Biochemist: The target is a DUF4326 domain-containing protein from a marine sediment metagenome.

Target sequence: MMAVVLNRRDLPRGVIPPGAVYVGRPTKWGNPFPLTGLVMAVGTPERERHQAVVEQYRRWIQTQPHLMASLRDLSCKDLVCWCSPLPCHADVLLELAAEAAG

Starting nanobody, numbered sequentially along the chain: QVQLQESGGGLVQAGSSLRLACAATGSIGSIIMMGWYRQAPGKQRGMVAIIFRDDLIFYADSVKGRFTISRDNAKNTVYLQMNSLKPEDTATYYCHASIAEDGDGPGPEDDYWGQGTQVTVSS

Folding the sequences together gives this model.
């Protein structure tokens, strides 16, 4: 079974499934790039705005040696965030954690 | 509701130091992250330094070793000490606070921005 991203809104309030990891703020995995910090045209589709923030996170996390070294702690674990099925920084974490396991 | 007031910007020579301050008022107990972002003309707003409620700190690679973020909980104020300033650091610096557990989470009403303070570094 492949690890997946879960949306916390689909879970009982205050519950993280056993073996899953919450990767939102204020954990060290939290995305430091708020949507409201983007400069994009008014009316830009929501998915496109989320993708832009995710790409900011992707570039940024690779400059953070302590986070990169910790990615193996996320290997094979479902990740919980707030945005799925919209693009989410957790998608980046799943990808990078899988790469670190190899 | 959170209000943010920045101070400390200015015009300085390369190699100088500045200290920015951001005072938070209002519903400050709900803040889970504060930080500094900067924007030069024609650029996207970029992260400079952030501090989470549990004192976890992150920096942009371009400022590591030169800038230090800190917090005074008694004053509800976050500082950015900027040493060894370069012309490339010229930008409007914005304070940001988040009350959401994830910035991509509940919505834009969970993010608060200051008005910005100008930092200009001449060679």
């Amino acid at each position: 079974m492949m690890a997946v991203v879960l949306n916390r809104r689909d879970l009982p309030r205050g519950v993280i499934p056993p073996g899953a990891v919450y990767v939102g703020r204020p954990t060290k995995w939290g995305n430091p790039f708020p949507l409201t910090g983007l400069v994009m045209a008014v009316g830009t589709p929501e998915r496109e705005r989320h993708q832009a923030v995710v790409e900011q996170y992707r570039r940024w996390i690779q400059t953070q040696p302590h986070l990169m070294a910790s990615l193996r702690d996320l290997s094979c674990k479902d990740l919980v965030c707030w945005c799925s099925p919209l693009p989410c920084h957790a998608d980046v974490l799943l990808e990078l954690a899988a790469e670190a396991a190899g | 509701q959170v209000q943010l007031q920045e101070s400390g910007g200015g015009l300085v020579q390369a190699g100088s130091s500045l200290r920015l301050a951001c005072a938070a008022t209002g519903s400050i107990g709900s803040i889970i992250m504060m930080g500094w972002y900067r924007q030069a003309p024609g650029k996207q707003r970029g992260m400079v330094a952030i501090i989470f409620r549990d004192d976890l700190i992150f920096y942009a690679d371009s400022v590591k070793g030169r800038f230090t973020i800190s917090r005074d909980n008694a004053k509800n104020t976050v500082y950015l000490q900027m040493n060894s300033l370069k012309p490339e650091d010229t930008a409007t610096y914005y304070c940001h606070a988040s009350i959401a557990e994830d910035g991509d989470g509940p919505g834009p009403e969970d993010d608060y921005w200051g008005q910005g303070t100008q930092v200009t570094v001449s060679s």

Structural biologist: Every structure and effect here is a model's prediction, plausible but unverified by measurement.

Biochemist: What does I50→F + D102→V do to the nanobody?

Structural biologist: It is predicted to destabilize the complex greatly. In the starting design, I50 in CDR2 rests on target P32, and D102 in CDR3 on target W82. The variant cannot be placed reliably, and either substitution could be responsible.

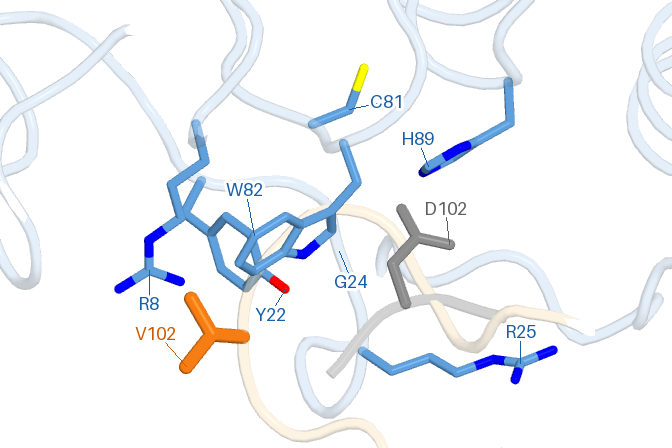
D102→V, laid onto the earlier pose near target R8, R25 and W82, with the old side chain gray, the new one orange and target residues blue. Here and below, any dashes link polar atoms that lie close in one sampled model; only those that persist from model to model count as bonds in the text.

Biochemist: And E109→K, a charge reversal in CDR3?

Structural biologist: Predicted binding is reduced. Neither side chain touches the target consistently, so the contacts don't explain it.

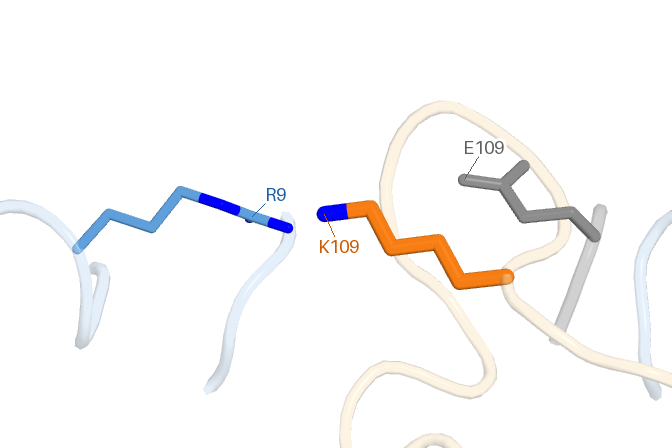
E109→K, with target R9.

Biochemist: What about F58→L + E101→D?

Structural biologist: Computed binding goes down sharply. F58 in CDR2 lies against target K28, W60 and L67. E101 in CDR3 forms a salt bridge with target R8 and hydrogen bonds involving the backbone with Y22 and R25. Both replacements are smaller and may fall short of these partners, but the variant has no dependable pose to show it.

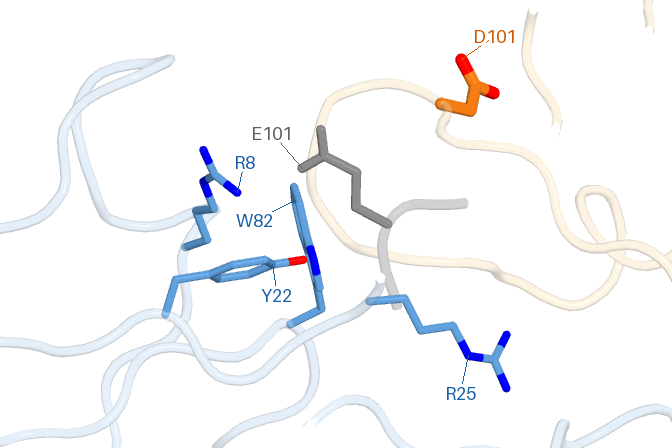
E101→D, laid onto the earlier pose, with target R8, Y22, R25 and W82.

Biochemist: How does F52→Y + D55→G + S98→L + E109→K fare?

Structural biologist: Predicted binding is improved, making this the running best. In CDR2, Y52 keeps the ring contact with target P26, while position 55 has no stable contact before or after. In CDR3, L98 trades serine's hydrogen bond to target R25 for nonpolar packing against it, and K109 still has no regular partner. Elsewhere, binder R45 gains a backbone hydrogen bond to target Q56, and binder P106 meets target W82. No single substitution can take the credit, and K109 is carried forward despite being unfavorable alone.

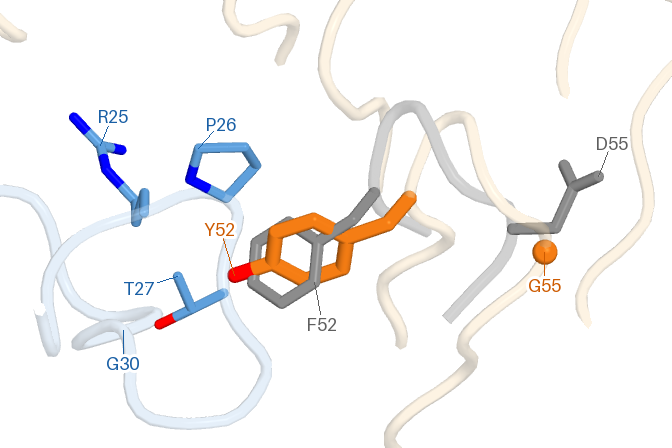
F52→Y + D55→G, with target R25, P26 and T27.

Biochemist: Next is L56→F, in CDR2.

Structural biologist: It scores far below the running best. Phenylalanine leans on target K28 as leucine does, but binder P106 loses target W82. The bulkier ring may shift how the nanobody sits.

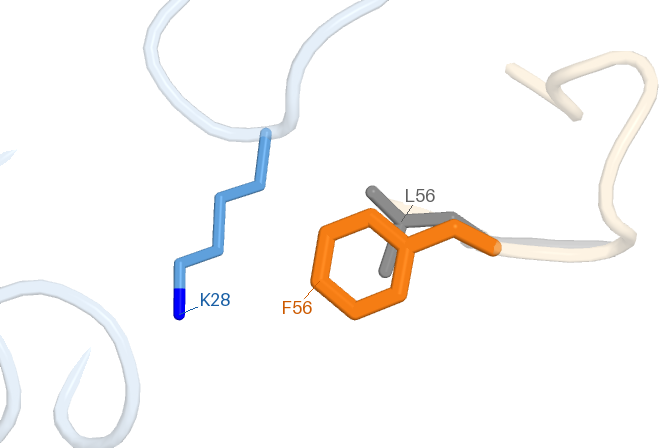
L56→F, with target K28.

Biochemist: And Y52→L + F58→Y + L98→N + D102→M?

Structural biologist: The combination is computed to be unfavorable. L52 only grazes target P26, where tyrosine packs properly. Y58 keeps the ring's contacts and adds a hydrogen bond to the target K28 backbone, N98 hydrogen-bonds to target R25, and M102 finds no lasting partner. Framework contacts with target G37, L38 and T63 disappear. New hydrogen bonds evidently don't guarantee a net gain.

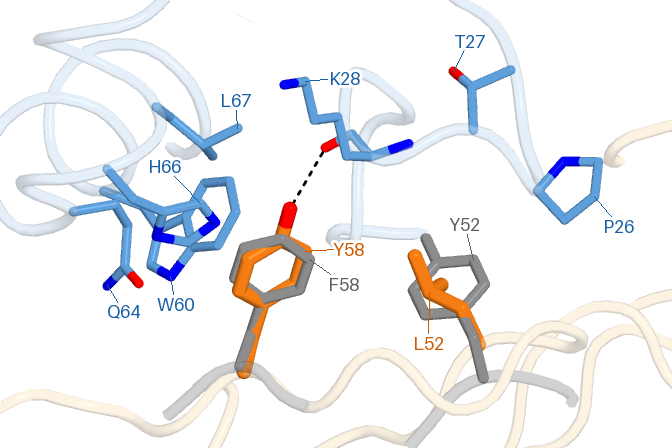
F58→Y + Y52→L, with target P26, K28, W60 and L67.

Biochemist: What does P106→Y do in CDR3?

Structural biologist: It is predicted to stabilize the complex and becomes the running best. Where proline touches target W82, tyrosine packs against target Y22 and T27. Binder K109 now hydrogen-bonds to target Y22 and the R25 backbone. I infer that the loop resettles, giving the aromatic ring a surface to cover and bringing the lysine into play.

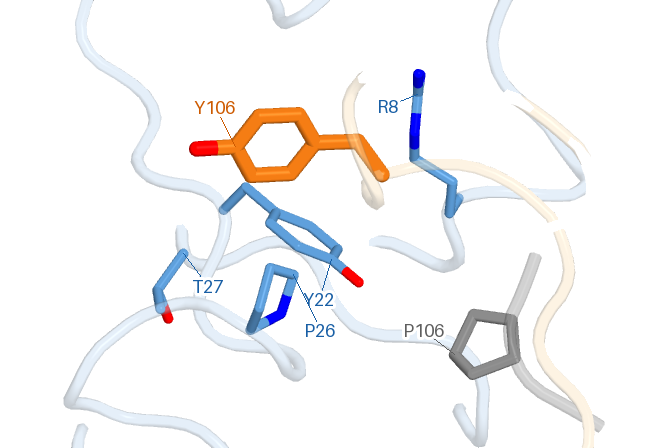
P106→Y, with the old binder laid onto the new pose near target R8, Y22 and T27.

Biochemist: Then M33→Q + Y59→G + Y106→N + P108→Y?

Structural biologist: Predicted binding is greatly reduced. N106 contacts target R8 instead of Y22 and T27, Y108 moves from proline's partner, target W82, to R25, and binder K109 loses its bond to target Y22. Position 33 in CDR1 stays marginal, and G59 in CDR2 keeps its backbone hydrogen bonds. A disturbed CDR3 is a plausible cause, though it isn't isolated.

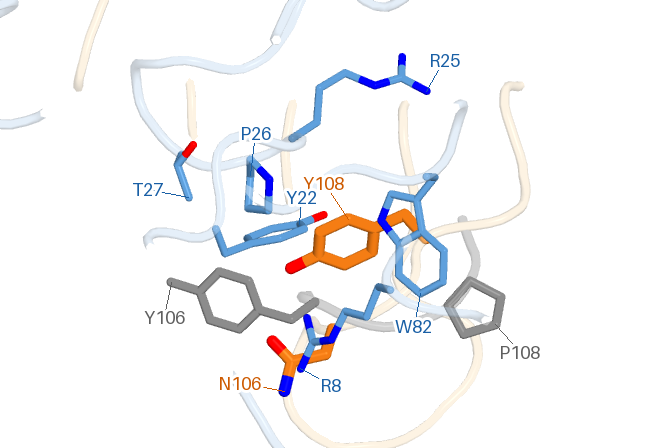
Y106→N + P108→Y, with target R8, Y22, R25 and W82.

Biochemist: Does adding just a methyl group, G107→A, matter?

Structural biologist: Computed binding goes down. Alanine makes fuller contact with target W82, but hydrogen bonds from binder K109 to target Y22 and binder K64 to target T63 are lost. Glycine may allow a CDR3 shape that alanine strains.

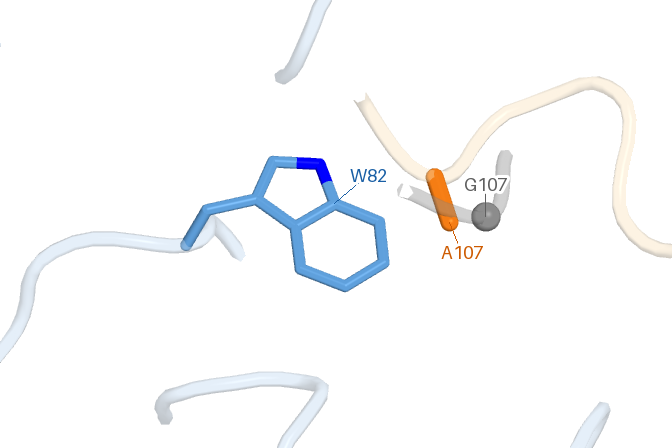
G107→A, with target W82.

Biochemist: What about F58→I?

Structural biologist: It is computed to be strongly unfavorable, with no reliable pose. A branched aliphatic side chain probably cannot replace the flat ring against target K28, W60 and L67. That fits the earlier variant containing leucine here.

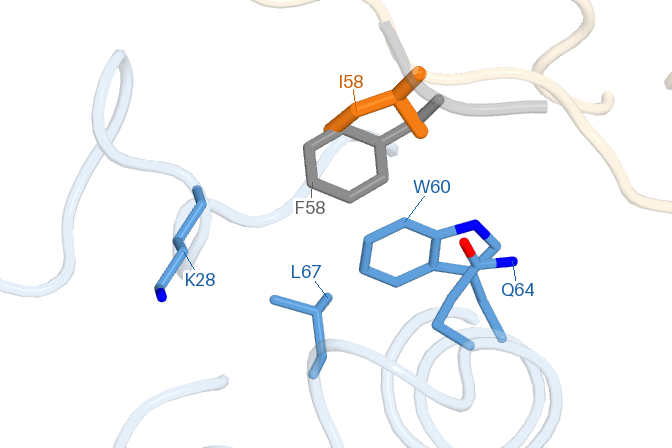
F58→I, with target K28, W60 and L67.

Biochemist: And D111→A, in CDR3?

Structural biologist: It scores far below the running best, where aspartate forms a salt bridge with target R25 and nestles against P34 and T36. Alanine has no charge to offer the arginine, which may be why no convincing complex emerges.

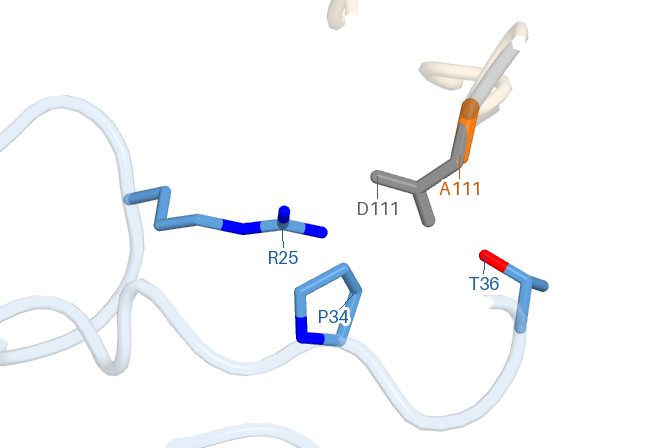
D111→A, laid onto the earlier pose, with target R25, P34 and T36.

Biochemist: How about M33→I + G105→I?

Structural biologist: The pair scores above the running best and replaces it. M33 only brushes target R25, and G105 in CDR3 only brushes Y22, R25 and P26. Both isoleucines pack against target P26, although binder K109 loses some packing on R25. Covering the proline's nonpolar ring with hydrocarbon likely helps, but the two contributions can't be separated.

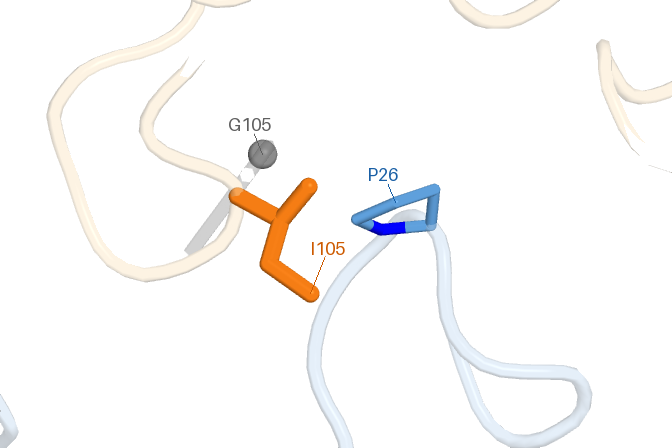
G105→I, with target P26.

Biochemist: Now Y52→I?

Structural biologist: Predicted binding is reduced. Tyrosine here rests on target P26 and hydrogen-bonds to the T27 backbone. Isoleucine is shorter, has no hydroxyl and only skims that stretch, much as leucine does.

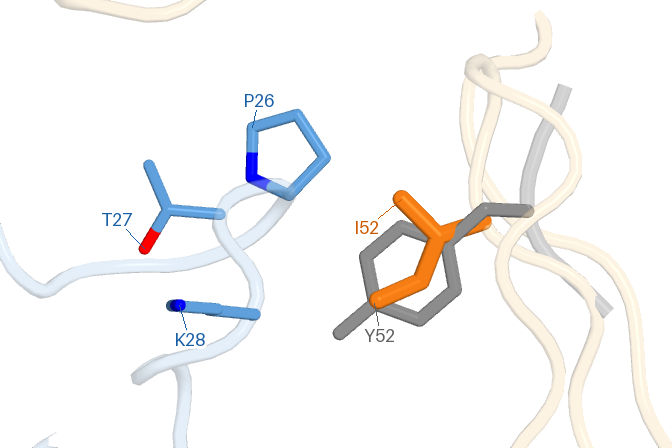
Y52→I, with target P26, T27 and K28.

Biochemist: And L56→S + E101→D + P108→E + K109→N?

Structural biologist: Together they are predicted to destabilize the complex severely. S56 gives up target K28, E108 loses a faint touch on target W82, and N109 lacks lysine's hydrogen bonds to target Y22 and R25. Position 101 is already disengaged in the running best, so the other losses seem likelier causes.

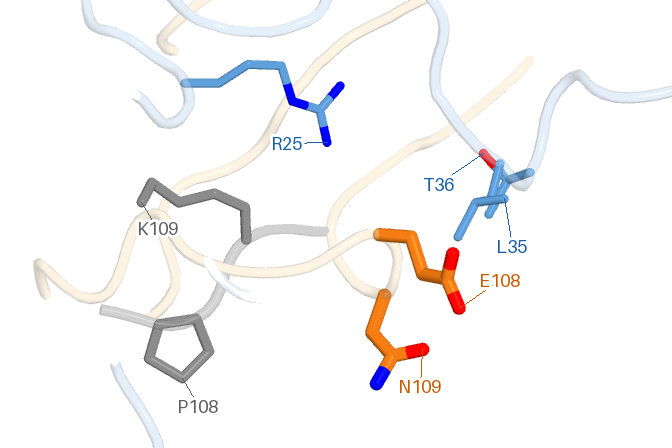
P108→E + K109→N, with the old binder laid onto the new pose near target R25, L35 and T36.

Biochemist: What does D111→M give?

Structural biologist: Computed binding falls steeply, and the model cannot settle on a pose. Methionine could offer packing, but it cannot replace aspartate's salt bridge to target R25 or its hydrogen bond to T36.

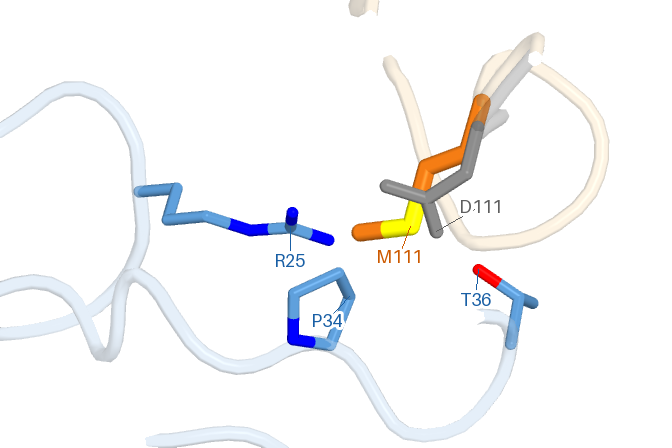
D111→M, laid onto the earlier pose, with target R25, P34 and T36.

Biochemist: And a larger aromatic, Y52→W?

Structural biologist: It is computed to be highly unfavorable, and its placement is uncertain. The indole may be too wide for the spot beside target P26, and it lacks the hydroxyl available to the T27 backbone.

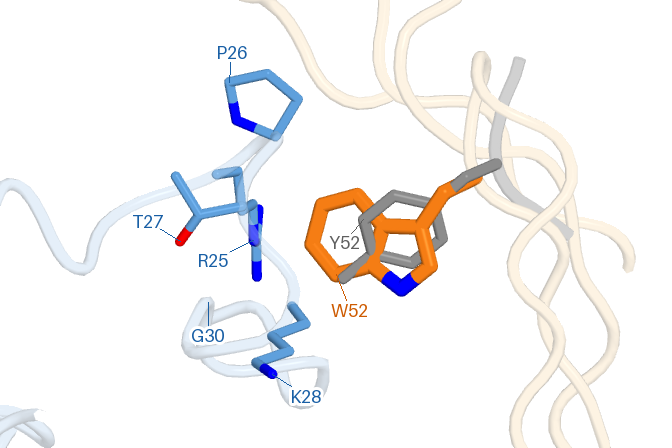
Y52→W, with target R25, P26, T27 and K28.

Biochemist: What about L56→S + A100→S?

Structural biologist: Predicted binding is much reduced. Position 100 in CDR3 has no persistent contact either way, while S56 again lets go of target K28. Leucine probably suits the hydrocarbon part of that lysine, although serine is never tried alone.

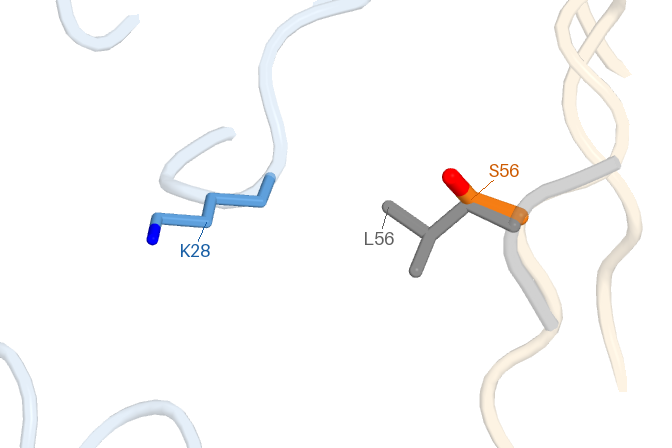
L56→S, with target K28.

Biochemist: How does D111→Y do?

Structural biologist: It scores far below the running best and yields no trustworthy pose. Tyrosine can hydrogen-bond, but it is bulky and neutral where aspartate fits against target P34 and T36 and pairs with R25.

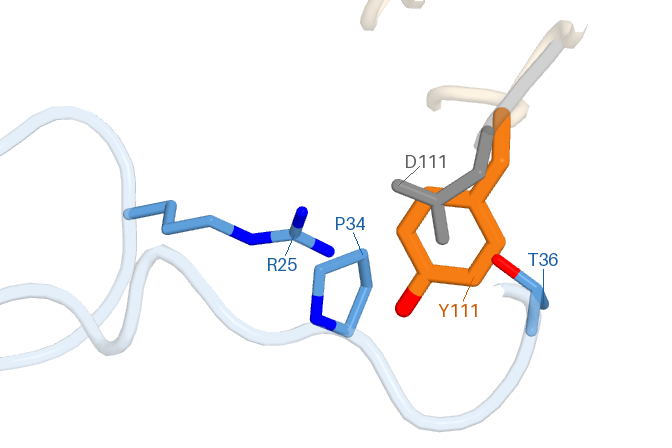
D111→Y, laid onto the earlier pose, with target R25, P34 and T36.

Biochemist: And D111→E?

Structural biologist: Computed binding goes down, though less than with the neutral replacements. Glutamate keeps the salt bridge to target R25 but loses the hydrogen bond to T36 and the contact with P34. The charge appears to matter most, with aspartate's shorter length giving the better fit.

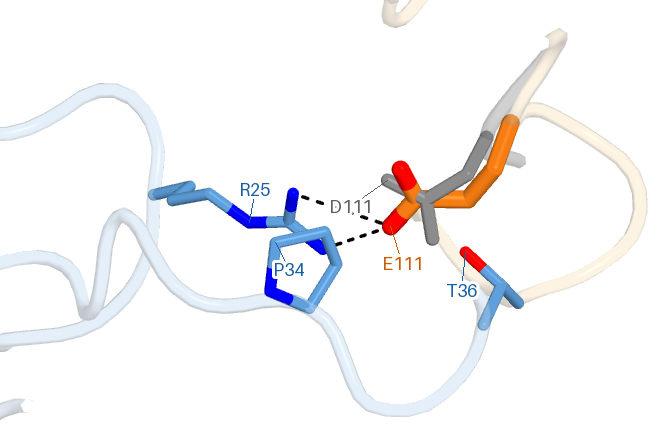
D111→E, with target R25, P34 and T36.

Biochemist: Which design comes out best overall?

Structural biologist: The one carrying M33→I + F52→Y + D55→G + S98→L + G105→I + P106→Y + E109→K. Its predicted binding is far above that of the starting design, and its interface is modelled with confidence.

Its sequence is: QVQLQESGGGLVQAGSSLRLACAATGSIGSIIIMGWYRQAPGKQRGMVAIIYRDGLIFYADSVKGRFTISRDNAKNTVYLQMNSLKPEDTATYYCHALIAEDGDIYGPKDDYWGQGTQVTVSS

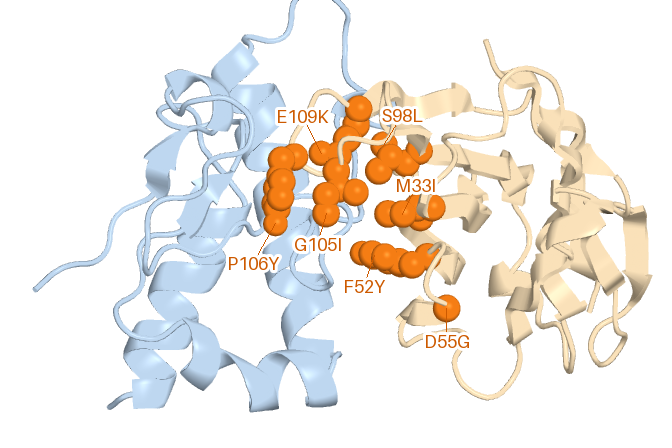
The whole final complex, with the target pale blue, the binder pale orange and side chains that differ from the start as orange spheres.

Biochemist: So what does this target want from a binder?

Structural biologist: The predictions favor a short acidic side chain at binder position 111, facing target R25 and T36, and an aromatic ring at 58 against target K28, W60 and L67. Around target P26 they favor tyrosine at 52 and nonpolar cover from isoleucines at 33 and 105, those two having been tried only together. Leucine at 56 suits target K28. In CDR3, they favor tyrosine at 106 against target Y22, followed by glycine at 107, an arrangement in which K109 can hydrogen-bond to the target.

The framework also contributes, though it is never varied: binder Y37, Q44, R45 and W113 line the target stretch from P32 to V39, and binder M47 meets target F33 and W60.

The predictions argue against neutral residues at 111, and more mildly against glutamate there. They also disfavor aliphatic replacements at 52 or 58, bulkier rings at 52 or 56, alanine at 107 and, less certainly, serine at 56.